A tryptophan in an acidic loop, next to a row of helices bearing exposed phenylalanines, distinguished this site on the target, a DUF7426 family protein from Actinomyces (possibly a single domain of it).

Target sequence: MLDLTKYAPYEPLTLKIGDWEITSPVPNTRTGLIIQKFLDRVGDEAAGTAQDEVEIDGWPETNEELSKMLLGEAEYERLAASDCPASYIFLATQAALIYWANGGNEAAVEMFIAHAYPTEGAAPKGR

Starting sequence of the 67-residue, two-helix minibinder: SNNLTESEMLDYIKLILRLLIKFIDKRIKKLREEGDPEETEAKIREAEAAKDILEAPVANIEESQQQ

This is the structural model for those sequences.
Amino acid sequence: MLDLTKYAPYEPLTLKIGDWEITSPVPNTRTGLIIQKFLDRVGDEAAGTAQDEVEIDGWPETNEELSKMLLGEAEYERLAASDCPASYIFLATQAALIYWANGGNEAAVEMFIAHAYPTEGAAPKGR
Amino acid sequence: SNNLTESEMLDYIKLILRLLIKFIDKRIKKLREEGDPEETEAKIREAEAAKDILEAPVANIEESQQQ
């Protein structure tokens, strides 16, 4: 048997939110293609060429379906059956989308959190 | 790409969040058109809450970029 695990280019995202540890798995092919279509649409938005209708084949219709796609069904069900706050699940879902949309980029997630949810020390000018 | 400036990355993140908001708006429009008020009203309120949750980070990123 040939084990190629050490050559796999991506790592799951593990997030700590309060006392909760939430993991988003490496996307399977179907999820990866849906995320790529989402990115193609983001590019169209940036270029000002996006169609008015927002349509991506396979895009989740609800926040629950989006969370299942990005966190994995098993992880979502574990969290939903627990006392995990719904806001933590949604935050993890946003972080996972940003992570995978940027090719498994932890720095993108850190930048998102720092600027999207400032507490103290919001970035001053000169950044 | 790995070489984006902080400002370019934040612009990209805002577009991701705005596109999520567009999908939520599409769902709200669909729910309003389906016409079962008792079931759709609660779902619309949930979708509007999710939209509000996403609009705050977009606004915060905008403010942080204006310096």
């Amino acid at each position: 048997m040939l084990d190629l695990t050490k050559y796999a280019p991506y790592e799951p995202l593990t997030l700590k939110i309060g006392d909760w540890e939430i993991t988003s798995p490496v996307p399977n092919t179907r999820t990866g293609l849906i995320i790529q279509k989402f990115l193609d649409r983001v590019g169209d938005e940036a270029a000002g060429t996006a169609q008015d209708e927002v349509e991506i084949d396979g895009w989740p219709e609800t926040n629950e379906e989006l969370s299942k796609m990005l966190l994995g069904e098993a992880e979502y069900e574990r969290l939903a059956a627990s006392d995990c706050p719904a806001s933590y699940i949604f935050l993890a879902t946003q972080a996972a989308l940003i992570y995978w949309a940027n090719g498994g980029n932890e720095a993108a997630v850190e930048m998102f959190i720092a600027h999207a949810y400032p507490t103290e020390g919001a970035a001053p000018k000169g950044r | 790409s790995n070489n984006l400036t902080e400002s370019e990355m934040l612009d990209y993140i805002k577009l991701i969040l705005r596109l999520l908001i567009k999908f939520i708006d599409k769902r709200i429009k669909k729910l309003r058109e389906e016409g079962d008020p008792e079931e759709t009203e609660a779902k619309i309120r949930e979708a509007e809450a999710a939209k509000d949750i996403l609009e705050a980070p977009v606004a915060n990123i905008e403010e942080s970029q204006q310096q």

All structures and binding outcomes described here were computed, not measured. Each candidate was made from the best design up to that point, called the parent sequence. Mutations are always in the binder, and three-letter names denote target residues unless assigned to the binder.

The first candidate changed leucine 19 to valine, phenylalanine 23 to leucine, lysine 26 to arginine and proline 57 to threonine. The original residues touched, among others, Phe38, Trp59, the Val54 backbone and Ala116, respectively. Predicted affinity was essentially unchanged. The smaller side chains at 19 and 23 kept their partners, the arginine added a salt bridge to Glu55 and the threonine reached Phe112 and His115, without net benefit.

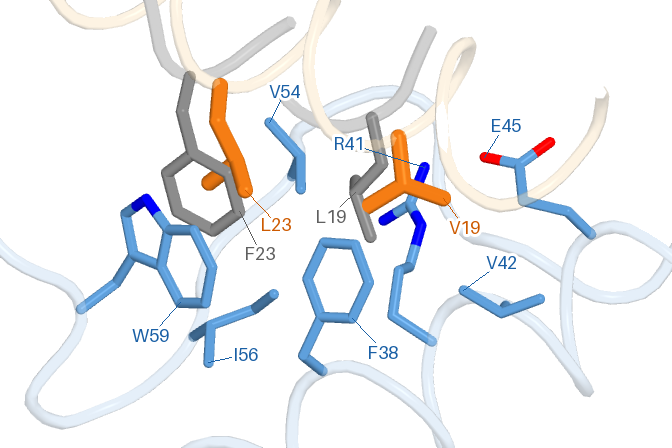
Leucine 19 to valine and phenylalanine 23 to leucine near Phe38 and Trp59, with old side chains gray, new ones orange and target residues blue. Each close-up shows one of several predicted models, with close polar atoms joined by dashes; the text goes by what most predictions agree on, which may be fewer bonds.

Leucine 19 to valine was next paired with isoleucine 61 to tyrosine, replacing a second-helix residue that lay against His115 and Ala116. Predicted affinity decreased sharply. The valine retained its contacts, whereas the tyrosine found no steady partner, suggesting that the bulky ring did not fit where isoleucine had.

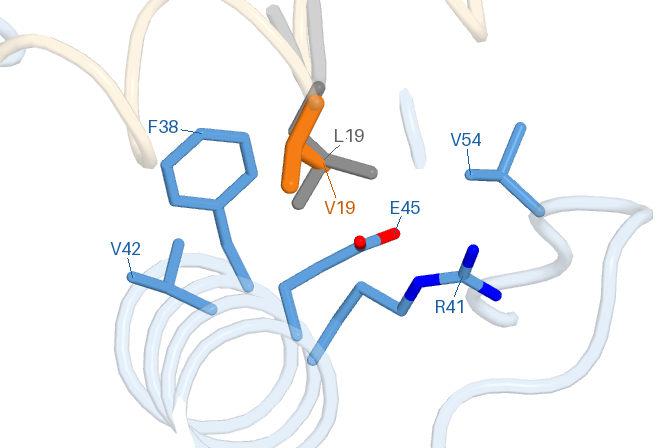
Leucine 19 to valine beside Phe38, Arg41 and Val42.

The third candidate combined leucine 10 to lysine, leucine 20 to tryptophan, phenylalanine 23 to aspartate and alanine 50 to serine. Position 10 had touched Met111 and His115, positions 20 and 23 Phe38 and Trp59, and position 50 Phe90. It scored level with the parent sequence. The aspartate made little contact, but the tryptophan reached Leu66, Phe90 and Gln94, while the lysine and serine hydrogen-bonded to His115 and Asn63, respectively. Gains and losses may have cancelled.

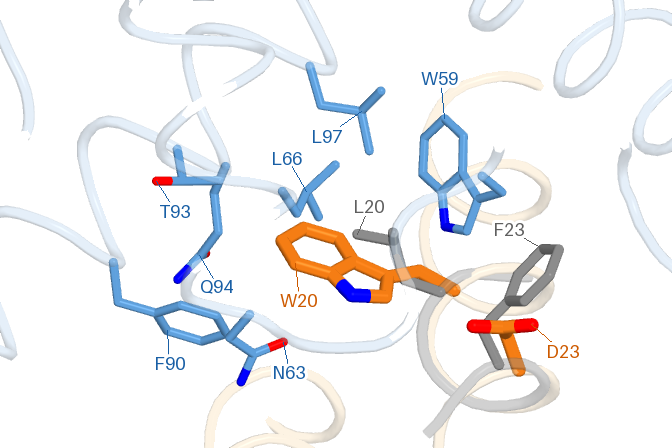
Leucine 20 to tryptophan and phenylalanine 23 to aspartate with Trp59, Leu66 and Phe90.

Leucine 17 to valine and leucine 20 to isoleucine altered first-helix residues that met Phe112 and the Phe38, Trp59 and Leu97 cluster, respectively. The pair was predicted to destabilize the complex. The valine only grazed Phe112, and the isoleucine lost Trp59. Shorter reach at 17 was a plausible cause, as was the lower helix propensity of β-branched residues.

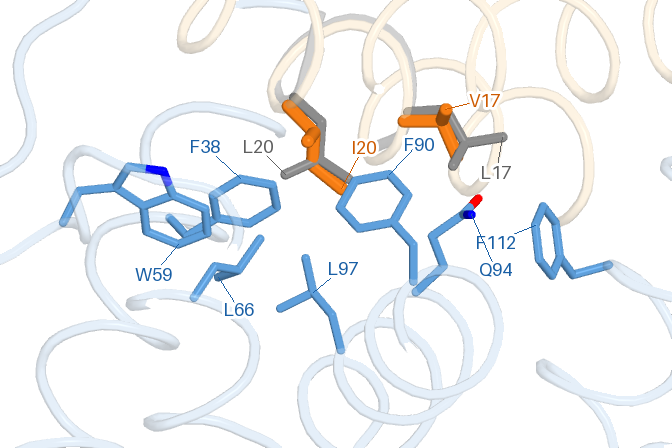
Leucine 17 to valine and leucine 20 to isoleucine among Phe38, Trp59, Leu97 and Phe112.

Phenylalanine 23 to valine came with isoleucine 53 to phenylalanine. The old ring sat among Phe38, Val54, Ile56 and Trp59, and the isoleucine against Phe90. Predicted affinity increased, and this candidate became the parent sequence. The valine kept only Trp59, but binder Leu19 now reached Ile56, and the new phenylalanine touched Gln94 as well as Phe90. Redistributing bulk may have seated the helices better, although neither mutation was tested alone.

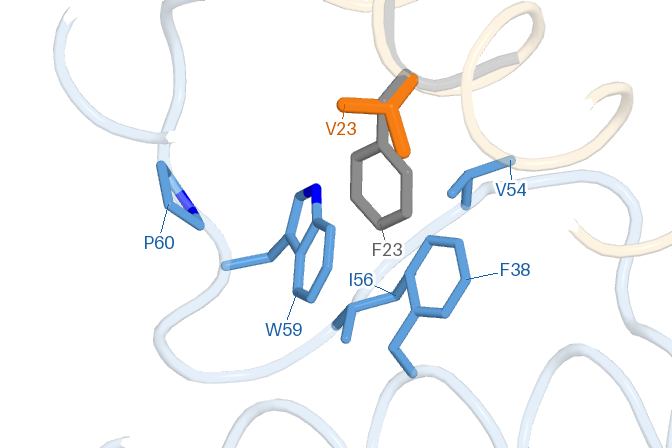
Phenylalanine 23 to valine near Phe38, Ile56 and Trp59.

The sixth candidate carried asparagine 2 to lysine, threonine 40 to serine and aspartate 52 to glutamate, all at positions without steady contacts, plus phenylalanine 53 to isoleucine beside Phe90 and Gln94. The score hardly moved. Position 53 lost Gln94 and the others stayed unengaged, which suggested that the ring at 53 had not by itself produced the preceding gain.

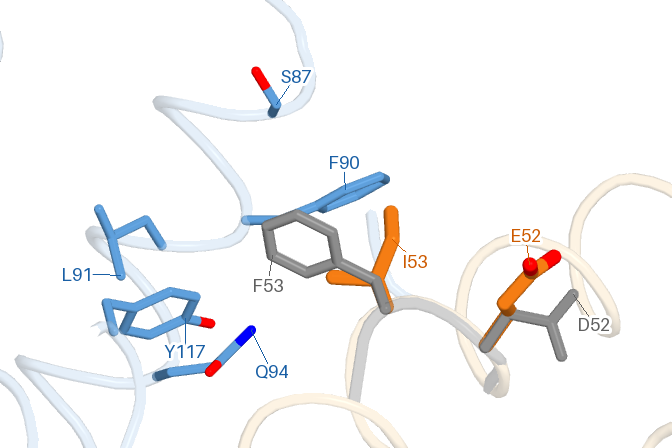
Phenylalanine 53 to isoleucine and aspartate 52 to glutamate near Phe90 and Gln94.

Methionine 9 to tyrosine replaced a residue touching Asn102 and Met111, while phenylalanine 53 to histidine again altered the contact with Phe90 and Gln94. Predicted affinity stayed about the same. The tyrosine added Ala108 and a hydrogen bond to Asn105, and the histidine kept only Phe90. Both positions appeared to tolerate polar groups.

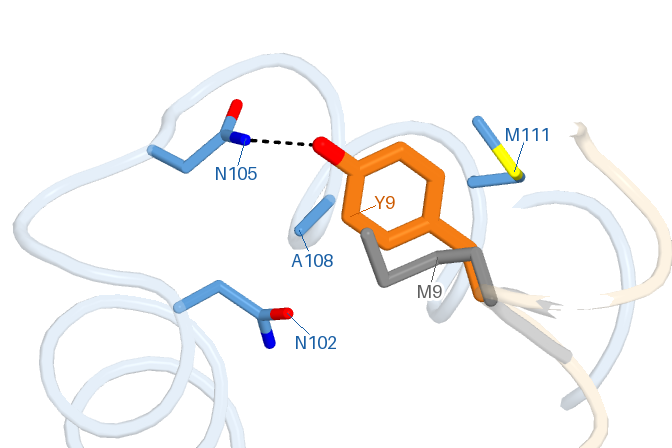
Methionine 9 to tyrosine with Asn102, Asn105, Ala108 and Met111.

Lysine 22 to proline and lysine 30 to leucine replaced the salt-bridge partners of Glu45 and Glu61. This candidate scored far below the parent sequence. Both bridges disappeared, along with the hold of binder Lys26 on Val54. Proline lacks the amide hydrogen needed within a helix, so distortion probably compounded the loss of charge pairing.

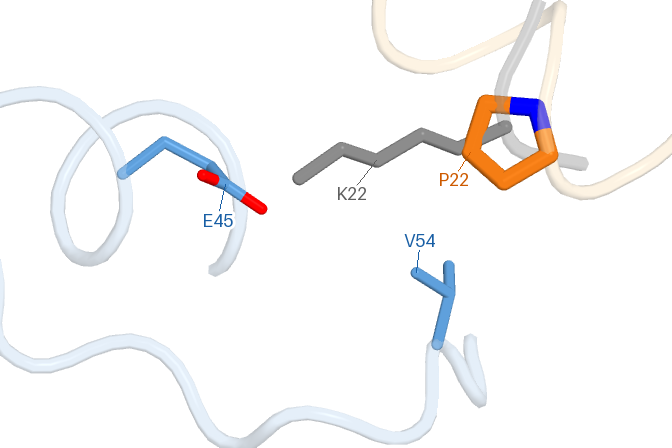
Lysine 22 to proline beside Glu45 and Val54.

Methionine 9 to glutamine, at the contact with Asn102 and Met111, was then combined with leucine 19 to valine, at the contact with Phe38, Arg41, Val42 and Ile56. No appreciable change in affinity was predicted. The glutamine hydrogen-bonded to Asn102, but the valine fell short of Ile56 and binder Lys30 lost Glu61, possibly offsetting that bond.

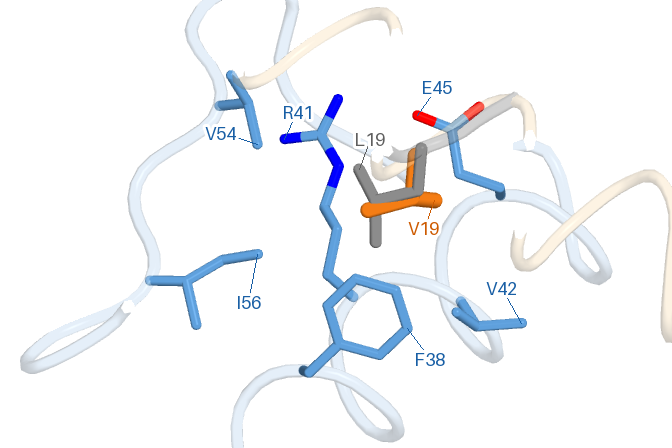
Leucine 19 to valine near Phe38, Val42 and Ile56.

The tenth candidate changed methionine 9 to glutamine, alanine 50 to threonine, leucine 54 to tyrosine and proline 57 to threonine. The methionine had touched Asn102 and Met111, the alanine had brushed Asn63 and Phe90, the leucine had met Phe90 and Gln94, and the proline Ala116 and Tyr117. The set was predicted to stabilize the complex and was carried forward as the parent sequence. Hydrogen bonds now linked position 9 to Asn102 and Asn105, 50 to Asn63, and 54 to Gln94, while 57 rested against Phe112, His115 and Ala116. Pairing the target's amides with polar side chains probably helped, though no single mutation could be credited.

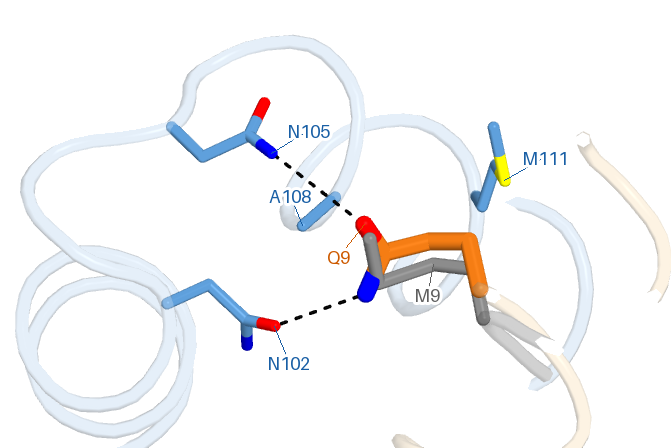
Methionine 9 to glutamine with Asn102, Asn105 and Met111.

Tyrosine 12 to glutamate, leucine 17 to arginine, lysine 22 to phenylalanine and glutamate 46 to arginine followed, at residues whose partners included Val42, Phe112, Glu45 and Asn63, respectively. Predicted affinity was much lower. The binder could not be placed reliably, so no new contacts could be assigned. Introducing charges into a hydrophobic face was one likely cause.

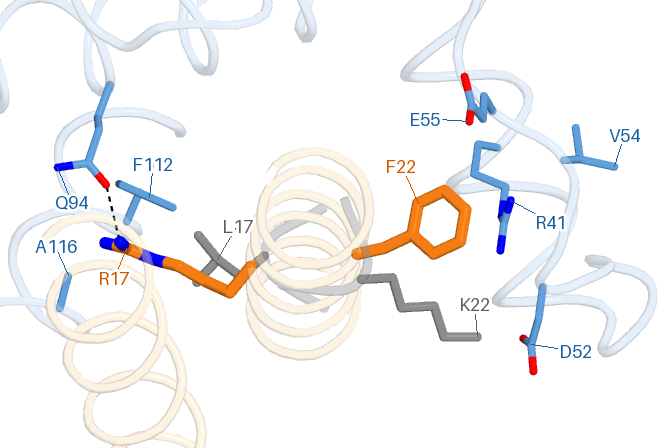
Lysine 22 to phenylalanine and leucine 17 to arginine, shown with Arg41, Val54 and Phe112.

Arginine 27 to glutamine and lysine 30 to asparagine replaced residues salt-bridged to Glu61, alongside aspartate 52 to leucine and alanine 56 to threonine at unengaged positions. The candidate was equivalent to the parent sequence by the score. Both bridges were lost, but the glutamine stayed against Glu61 and hydrogen-bonded to the Pro60 backbone. Charge pairing here seemed dispensable, as it often is where water competes.

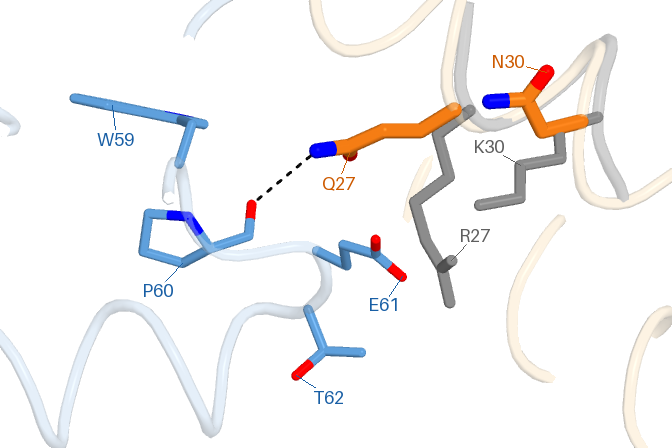
Arginine 27 to glutamine and lysine 30 to asparagine near Pro60 and Glu61.

Another candidate combined isoleucine 16 to arginine, lysine 26 to leucine, lysine 30 to methionine and phenylalanine 53 to proline. The isoleucine had touched Phe38, the lysines had paired with Glu53, Glu55 and Glu61, and the phenylalanine had spanned Phe90, Phe112, Ala116 and Tyr117. It was markedly inferior by the score. The lysines' salt bridges vanished, the proline kept only Phe90, the arginine lay against nonpolar Phe38 and Val42, and binder Gln9 lost its hydrogen bonds. A buried charge, a disturbed helix and lost ion pairs could each have contributed.

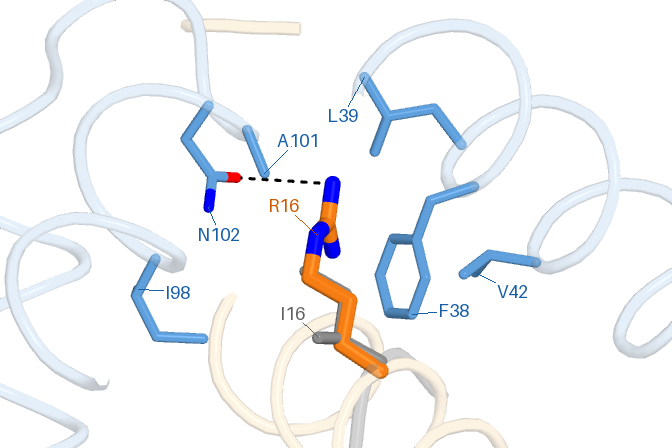
Isoleucine 16 to arginine among Phe38, Val42 and Ile98.

The fourteenth candidate carried leucine 19 to valine, lysine 26 to arginine, alanine 49 to serine and aspartate 52 to alanine. The leucine had reached from Phe38 to Ile56 and the lysine had bridged Glu53 and Glu55, while the others made little or no contact. Predicted affinity held steady. The valine traded Ile56 for Glu45 and the arginine preserved both bridges, consistent with conservative substitution.

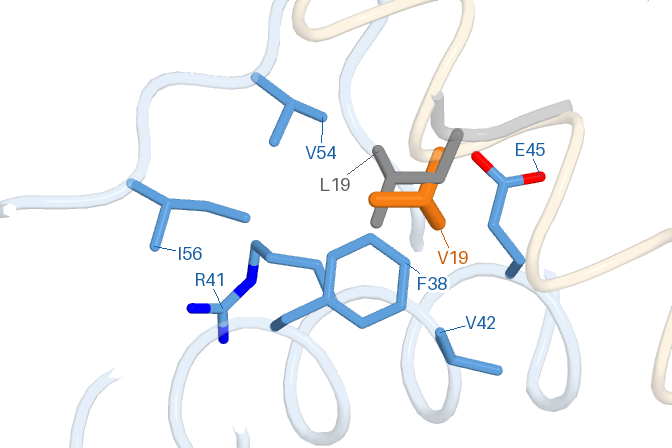
Leucine 19 to valine with Phe38, Glu45 and Ile56.

Leucine 20 to alanine shortened a side chain lying among Phe38, Trp59 and Leu97, and serine 64 to aspartate replaced a hydrogen-bond partner of His115. The result scored on a par with the parent sequence. The alanine scarcely reached Phe38, while the aspartate kept the hydrogen bond and binder Val23 settled against Trp59. The contacts did not fully explain why removing so much nonpolar surface was tolerated.

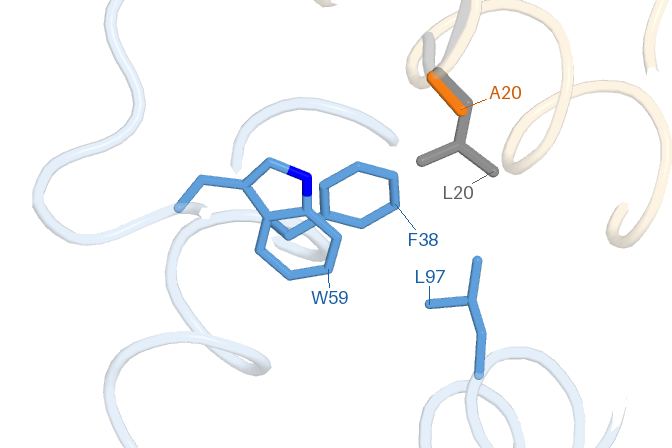
Leucine 20 to alanine facing Phe38, Trp59 and Leu97.

Tyrosine 12 to phenylalanine, valine 23 to leucine, lysine 26 to arginine and aspartate 52 to alanine were introduced together. The tyrosine had touched Val42 and Asn102, the valine had skimmed the Trp59 loop, the lysine had engaged Glu53, Val54 and Glu55, and the aspartate had no partner. Predicted affinity was similar. The leucine gained firm contact with Phe38, Val54, Ile56 and Trp59, and positions 12 and 26 kept their partners, so the tyrosine hydroxyl appeared unnecessary.

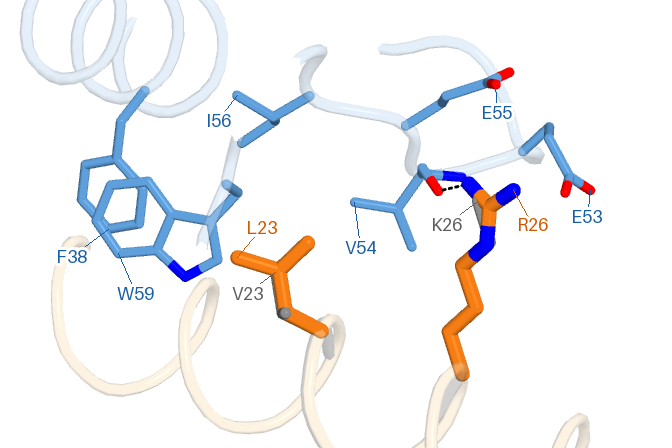
Lysine 26 to arginine and valine 23 to leucine near Glu53, Glu55 and Trp59.

Valine 23 to leucine and lysine 26 to arginine were also tested as a pair against the same loop. They left the score about where it was. The leucine again filled the space by Trp59, but binder Leu19 lost Ile56 and the arginine bridged only Glu55. Positions 19 and 23 may have been sharing one patch, leaving little to gain from extra bulk.

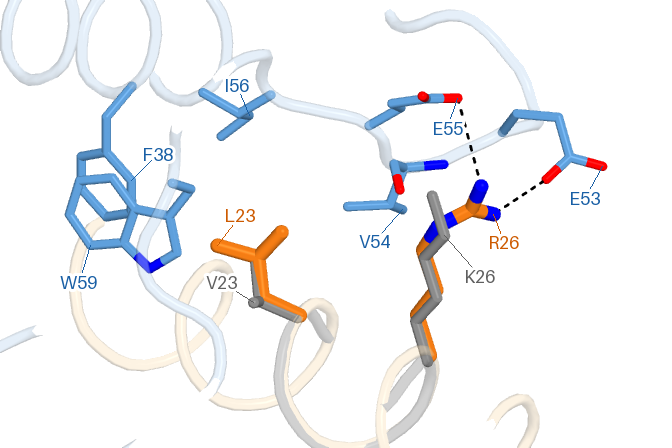
Lysine 26 to arginine and valine 23 to leucine with Val54, Glu55 and Ile56.

Isoleucine 13 to aspartate, leucine 19 to phenylalanine, lysine 22 to tyrosine and threonine 50 to glutamine altered residues whose partners included Phe112, Phe38, Glu45 and Asn63, respectively. A large decrease in predicted affinity followed. Positions 19 and 50 kept their contacts, but the aspartate and tyrosine made only glancing ones, the Glu45 salt bridge was gone, and binder Tyr12 and Leu15 lost Val42. A carboxylate on a nonpolar surface and the missing charge at 22 were the likeliest causes.

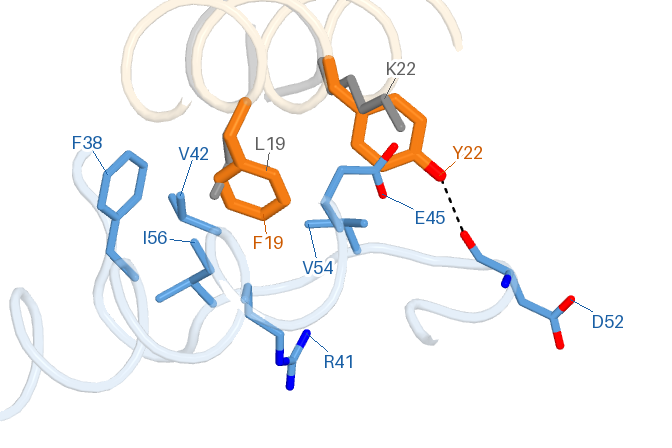
Leucine 19 to phenylalanine and lysine 22 to tyrosine near Phe38, Arg41 and Glu45.

The best design overall was the tenth candidate, which scored above the starting sequence and had a confidently predicted interface. It differed from the start at binder Gln9, Val23, Thr50, Phe53, Tyr54 and Thr57.

Final sequence: SNNLTESEQLDYIKLILRLLIKVIDKRIKKLREEGDPEETEAKIREAEATKDFYEATVANIEESQQQ

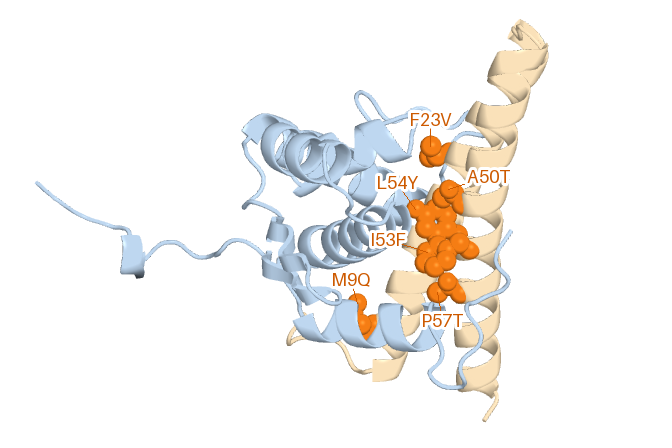
The final complex, with the target pale blue, the binder pale orange and side chains that differ from the start as orange spheres.

The predictions favored a binder with a nonpolar first-helix face, in which positions 12, 13, 16, 17 and 19 covered Phe38, Val42 and Phe112. Beside it lay lysine at 22 for Glu45, and lysine or arginine at 26 for the acidic loop. They also favored, as a group, hydrogen-bonding side chains at 9, 50 and 54 facing the target's amides, with threonine at 57. Isoleucine at 61 suited the surface by His115. Binder positions 20, 23 and 53 accepted several sizes, and the charges at 27 and 30 were replaceable. The features to avoid, each inferred from candidates with several mutations, were charges on the nonpolar face, proline at 22 or 53, loss of the lysine at 22, a shortened side chain at 17 and a bulky ring at 61.